Mutational analysis of a minibinder against a YjbQ family protein

The surface that the binder covered on its target, a YjbQ family protein, was formed mainly by β-strands, with a few residues contributed by loops. It combined aliphatic side chains, glycines and a proline with several charged groups. The binder was a 63-residue miniprotein that laid two helices against this surface. All structures and effects on binding described here came from structure prediction, and are presumably reasonable estimates rather than measurements.

Target sequence: MKLFSGTFGVRTEAHIELVNVTPDVSRLVVKSGVREGIALVYSPHTTTALIINENESRLLSDLKGAIKDLVPWNKAYEHNLIDDNAPSHVVGAFLGGSVGLPIARGKIELGTWQSIFLVELDGPRSREIEVKIVGE

Starting binder sequence: NDEMRRLEEKERLIEEFLRAGRRMLRRLRRQGGSERAIRTVERSIRLLEEALREVRREKEENQ

Co-folded model of the target and the binder:
Amino acid sequence: MKLFSGTFGVRTEAHIELVNVTPDVSRLVVKSGVREGIALVYSPHTTTALIINENESRLLSDLKGAIKDLVPWNKAYEHNLIDDNAPSHVVGAFLGGSVGLPIARGKIELGTWQSIFLVELDGPRSREIEVKIVGE
Amino acid sequence: NDEMRRLEEKERLIEEFLRAGRRMLRRLRRQGGSERAIRTVERSIRLLEEALREVRREKEENQ
Repeated sequence: MKLFSGTFGVRTEAHIELVNVTPDVSRLVVKSGVREGIALVYSPHTTTALIINENESRLLSDLKGAIKDLVPWNKAYEHNLIDDNAPSHVVGAFLGGSVGLPIARGKIELGTWQSIFLVELDGPRSREIEVKIVGE
Repeated sequence: NDEMRRLEEKERLIEEFLRAGRRMLRRLRRQGGSERAIRTVERSIRLLEEALREVRREKEENQ
């Protein structure tokens, strides 16, 4: 059984942004040499999230709109007394900071229309994403 | 000692993977995930359970 850990960087360019990180995760799975197993993708940044969804531009635009509507960004939040990003933490908590994926035949098992997205909620920023892999 | 610390870290990582694997298996079964994905995760859980038993045995020997 192999255990592998790696990271990749993402430079986000907007306040709210969805970045397709599937290629980055796939590169680390290949580097791991694991053919059958599990990959865990983590963001240690509480103002980000990780999701799996379709890589289609109109849908991505709709998702950004939904994120902005889900939590009123102009509402008075107690956390904003410390940092001006309380809505970013709230959305991050709803979406979650990790995704898990099977590895088969040395590749991530994704559905035909699935990609892995880093959701930036308080950008622009440089983000470092962790991937932990176990398998054979 | 350094060996005990390494064993404890390995144990923690295996436990993390087991929790994630079990959640993933439930999701795949509920959503009708591919049989290949389900079998891969099931095998991975079994291997992780064996590895956890081995690490715990090694910790006992190191004490």

On the binder's first helix, F17 lay among target I38, L40, K132, I133 and V134, while M24 covered target G100, L101 and P102. The second helix reached from target A104 and R105 to M1 and E136. Each mutant was made from, and compared with, the best design so far, termed the current lead.

The first mutant combined L28→I, R43→S and L47→A, and was predicted to be damaging. In the starting binder, R43 formed a salt bridge with target E136, L47 rested against the same glutamate, and L28 grazed target P102. The mutant could not be placed reliably. Serine and alanine were probably too short to maintain the contacts with E136, although the three effects could not be separated.

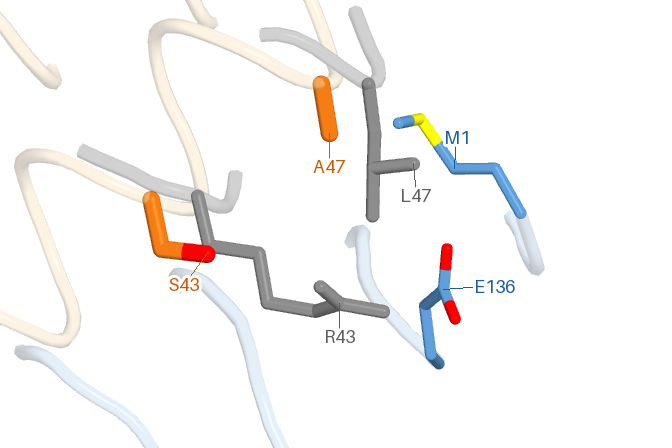
Binder mutations L47→A and R43→S near target M1 and E136, with old side chains in gray, new ones in orange and target residues in blue. These views use one predicted model apiece and draw its polar contacts as dashes; the description keeps to bonds found in a majority of the models.

The pairing of F17→A with S44→K was predicted to be severely damaging. No dependable complex emerged, leaving only the original contacts as a guide. Alanine removed the aromatic ring that had spanned several target strand residues, and lysine put a long, charged chain where binder S44 had met target I38. Either could plausibly have disrupted this largely nonpolar patch.

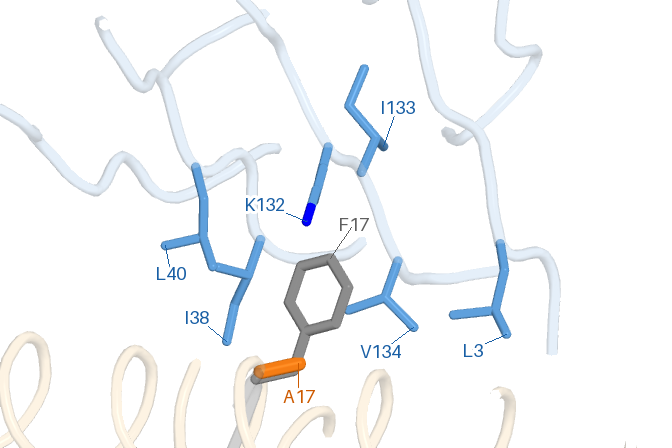
Binder F17→A, overlaid on the earlier pose, with target L3, I38, L40, K132, I133 and V134.

Introducing G21→F and R36→K was predicted to be damaging, and left the binding mode uncertain. Binder G21 had only brushed target I38, but a glycine facing the interface may leave little room for a ring. Binder R36 had lain against target A104 and R105, and lysine retained its positive charge, presumably offering no relief from repulsion by R105.

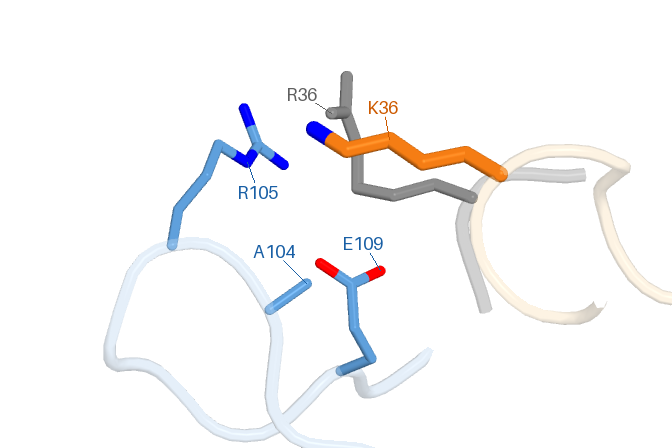
Binder R36→K, overlaid on the earlier pose, with target A104, R105 and E109.

For F17→L, R27→M and R43→N together, the predicted effect was severely damaging. Leucine preserved hydrophobicity at binder position 17 but lacked the broad face of phenylalanine. Methionine could not reproduce the hydrogen bond from binder R27 to the backbone of target G100, nor asparagine the salt bridge to target E136. With no reliable placement of the mutant, these explanations remained inferences.

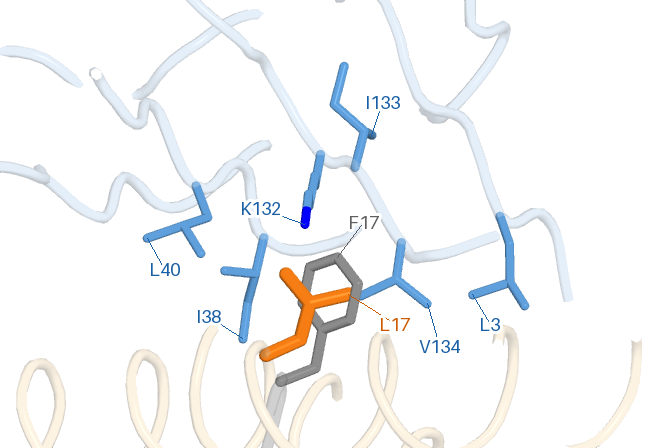
Binder F17→L among target L3, I38, L40, K132, I133 and V134.

A mutant bearing I14→R, S44→E and L47→E was predicted to be damaging. Binder I14 had made no consistent target contact, whereas S44 and L47 had touched target I38 and E136, respectively. The new arrangement was unresolved, but one carboxylate beside a hydrophobic residue and another beside an acid would both be expected to be unfavorable.

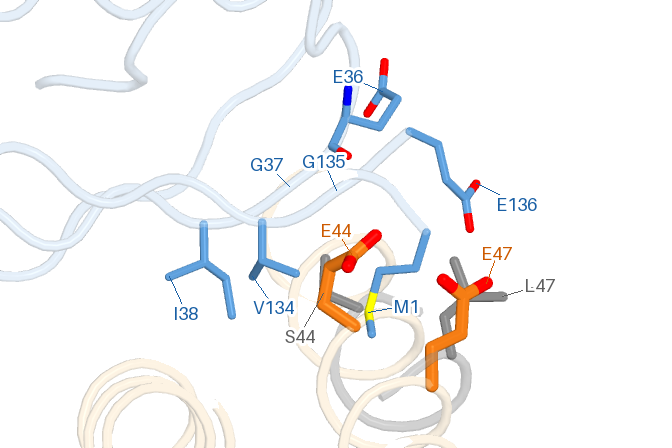
Binder S44→E and L47→E near target M1, I38, V134 and E136.

The combination of E16→F, M24→V and T40→I was predicted to be advantageous. Binder F16 gave up a salt bridge with target K132 but stayed against L40, and the shorter V24 kept only target G100 of the methionine's contacts. Binder I40 lost the threonine's hydrogen bond to target E36, while still touching E36 and G37 and newly reaching A104.

Elsewhere, binder L28 and V41 gained contacts with target P102 and I38, respectively, and binder S34 formed a hydrogen bond with target E109. Binder F17 lost target I38, and R36 lost target A104. The pattern suggested that nonpolar packing repaid the loss of two polar interactions, though no single mutation could be credited. All three were carried into the current lead.

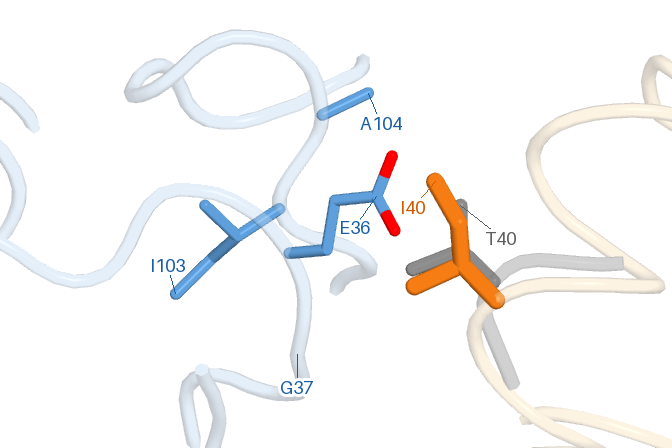
Binder T40→I beside target E36, G37, I103 and A104.

On this background, Q31→L with S34→N was predicted to be damaging. Binder Q31 had marginal contact with target Q114, and leucine found no steady partner. In the binder's loop, N34 hydrogen-bonded to target E109 as serine had. These small differences did not clearly explain the result.

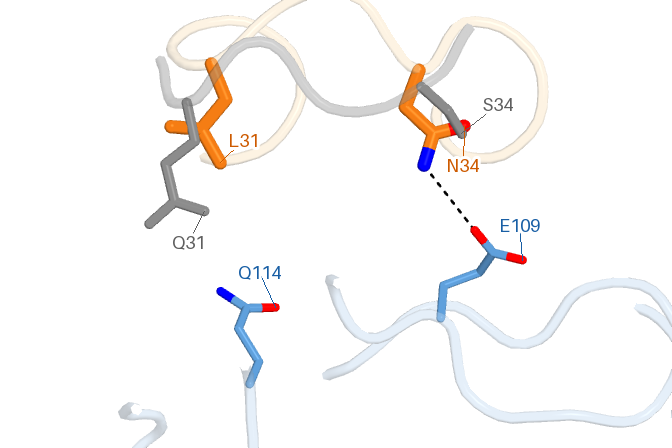
Binder S34→N and Q31→L with target E109 and Q114.

Two mutations in the second helix, A37→N and S44→T, were predicted to be advantageous. Binder N37 remained against target P102 and extended to E109, while T44 kept target I38 and added V134. Threonine's extra methyl group probably suited these aliphatic neighbors, and the asparagine amide offered a polar partner for the glutamate. The hydrogen bond from binder S34 to target E109 disappeared, as did a contact between binder L47 and target M1. This mutant became the current lead.

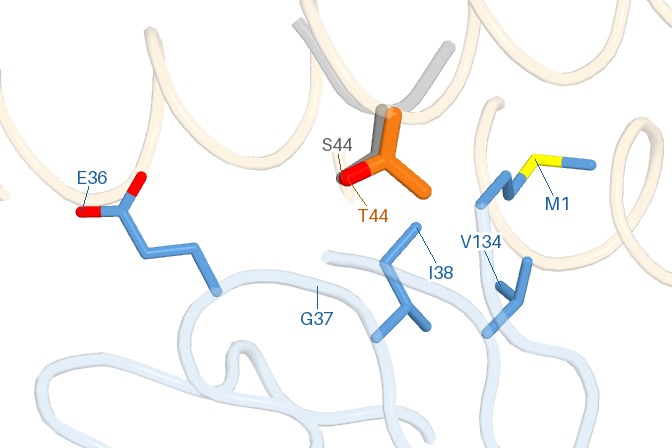
Binder S44→T with target M1, E36, G37, I38 and V134.

In the first helix, L13→E together with A20→G was predicted to be advantageous. Binder position 13 remained peripheral, exchanging faint contacts with target L3 and K132 for equally faint ones with L3 and S5. Removing the methyl group at binder position 20 reduced its contact with target L40. The contacts gave no evident reason for the improvement, and both mutations passed into the current lead.

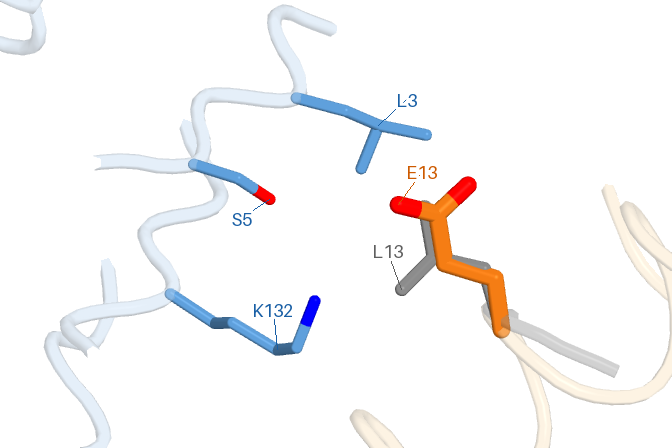
Binder L13→E near target L3, S5 and K132.

The set F16→H, F17→M and N37→D was predicted to be damaging. In the current lead, F16 rested on target L40 and K132, which histidine only skimmed. Binder M17 retained target L3, L40 and V134 but lost K132 and I133. Binder N37 had by now acquired a hydrogen bond to target E109, and aspartate replaced it with a close approach of two negative charges. New contacts elsewhere, including a salt bridge from binder E13 to target K132, apparently did not compensate.

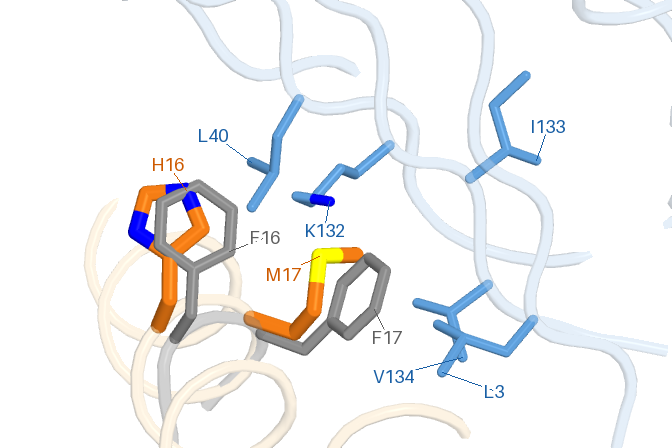
Binder F17→M and F16→H against target L3, L40, K132, I133 and V134.

When G20→L, G21→F and R36→D were combined, the effect was predicted to be severely damaging, and no trustworthy complex was obtained. The two binder glycines had lain just within reach of target L40 and I38, so bulky replacements may have held the helix away from the strands. Aspartate also removed the positive charge through which binder R36 now paired with target E109.

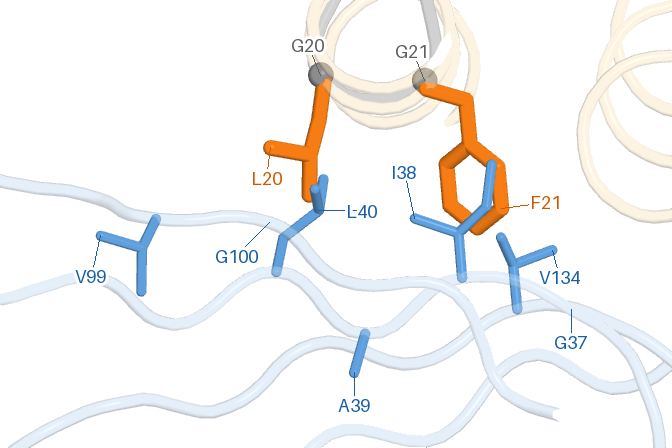
Binder G21→F and G20→L, overlaid on the earlier pose, with target I38, L40, G100 and V134.

The adjacent mutations L47→V and L48→Y were predicted to be severely damaging. Binder position 47 shifted from target E136 to M1, while Y48 kept the leucine's partners, target M1 and V134. On the other helix, binder F17 lost target I133, F16 gained target Y42, and R23 formed a hydrogen bond with target S98. The larger, more polar tyrosine may have altered how the binder sat, but the contacts hardly accounted for so large an effect.

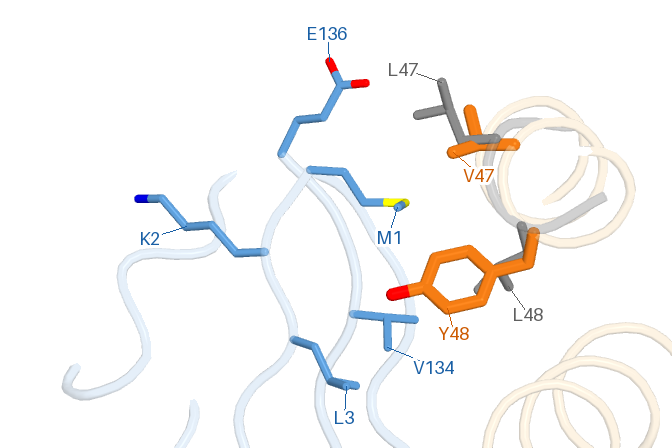
Binder L48→Y and L47→V near target M1, K2, L3, V134 and E136.

A double tyrosine mutant, G21→Y and R36→Y, was predicted to be severely damaging. Its position on the target could not be established. Tyrosine could not preserve the salt bridge from binder R36 to target E109, and a ring again replaced the glycine facing target I38. Every mutant with an aromatic residue at binder position 21 had fared poorly, consistent with crowding, although each had also altered position 36.

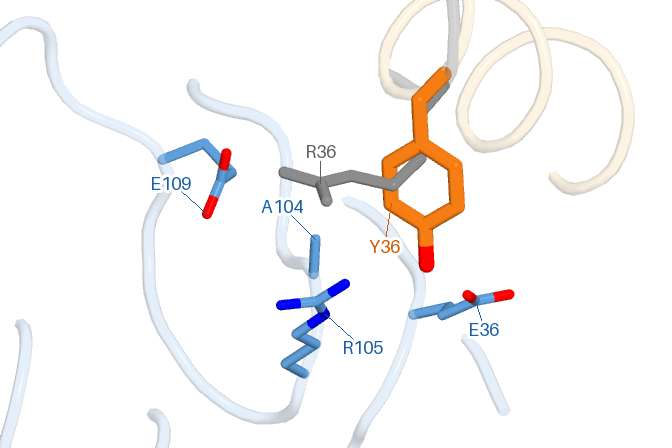
Binder R36→Y, overlaid on the earlier pose, with target E36, A104, R105 and E109.

The mutations R43→K and L47→K were predicted to be tolerated, with essentially no net change. Binder K43 made no persistent target contact, but K47 lay against target E136 and took over the salt bridge. This suggested that the positive charge could be supplied from either of two successive helical turns. The current lead was retained.

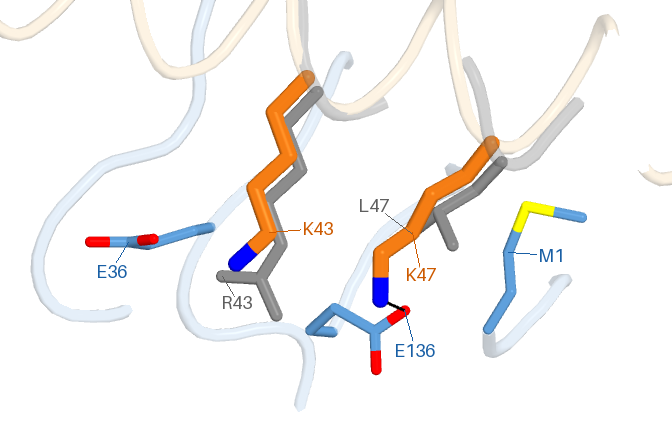
Binder L47→K and R43→K with target M1, E36 and E136.

Together, N37→A, I40→L and V41→A were predicted to be severely damaging. Binder A37 kept target P102 but lost both packing and hydrogen bonding with E109. Binder A41 lost target P102 and scarcely reached I38. Leucine at binder position 40 touched the same residues as isoleucine, so the two truncations seemed the likelier cause, although an effect of leucine's different shape could not be excluded.

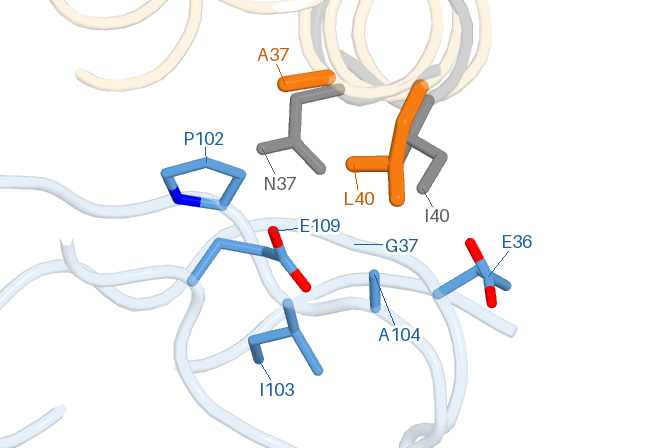
Binder I40→L and N37→A beside target E36, G37, P102, A104 and E109.

Combining L28→N with R36→E was predicted to be tolerated, leaving the design about level with the current lead. Binder N28 largely withdrew from target P102. The charge reversal at binder position 36 exchanged a salt bridge with target E109 for one with R105, and a like-charge neighbor in target R105 for another in target E36. Binder V24 and T44 gained target L101 and G37, respectively. Gains and losses appeared to balance, and neither mutation was kept.

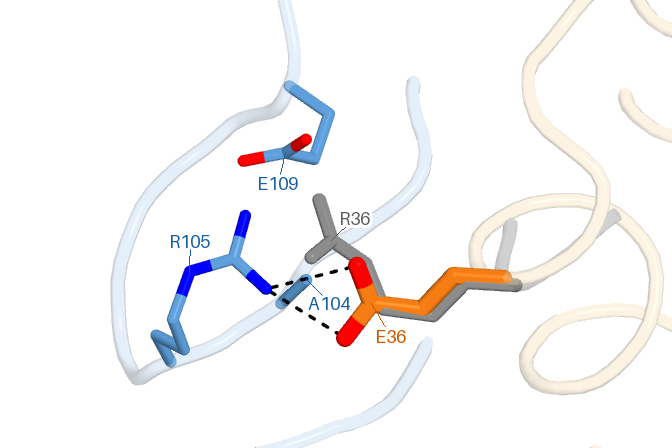
Binder R36→E near target A104, R105 and E109.

The best design overall was therefore the ninth mutant, which had accumulated L13→E, E16→F, A20→G, M24→V, A37→N, T40→I and S44→T. Relative to the starting binder, this set was predicted to be strongly advantageous, and its interface was modelled with confidence.

Final binder sequence: NDEMRRLEEKEREIEFFLRGGRRVLRRLRRQGGSERNIRIVERTIRLLEEALREVRREKEENQ

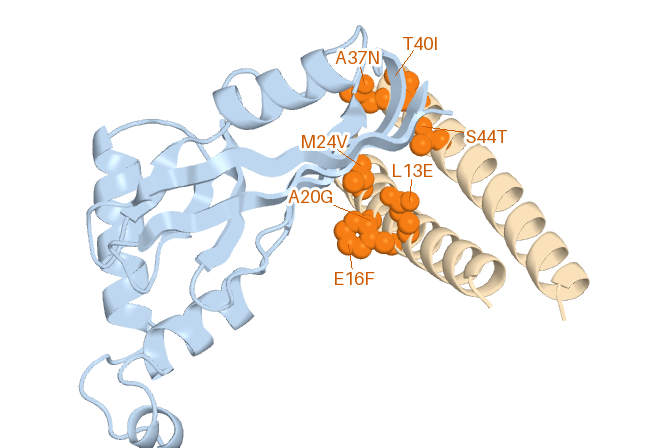
The whole final complex, with the target in pale blue, the binder in pale orange and side chains that differ from the start as orange spheres.

Against this target, the predictions favored a closely fitted, largely nonpolar interface, although the preference at each position was inferred from mutations made in groups. On the binder's first helix, this meant phenylalanines at 16 and 17 over target L40 and K132, with F17 extending to L3, I133 and V134, and a compact valine at 24 against target G100 and P102. On the second, it meant β-branched side chains at 40, 41 and 44 across target G37, I38, P102 and V134, and leucine at 48 against target M1 and V134. The favored polar groups were binder R27 at the backbone of target G100, a neutral amide at binder position 37 beside target E109, and a positive charge at binder position 43 or 47 for target E136. Binder position 36, among target residues of both charges, accommodated arginine or glutamate. The predictions disfavored binders that replaced F17, placed a ring at 21, put a charge at 44, shortened 37 and 41 together, paired valine at 47 with tyrosine at 48, or introduced an acid at 37 or 47 beside the target's glutamates.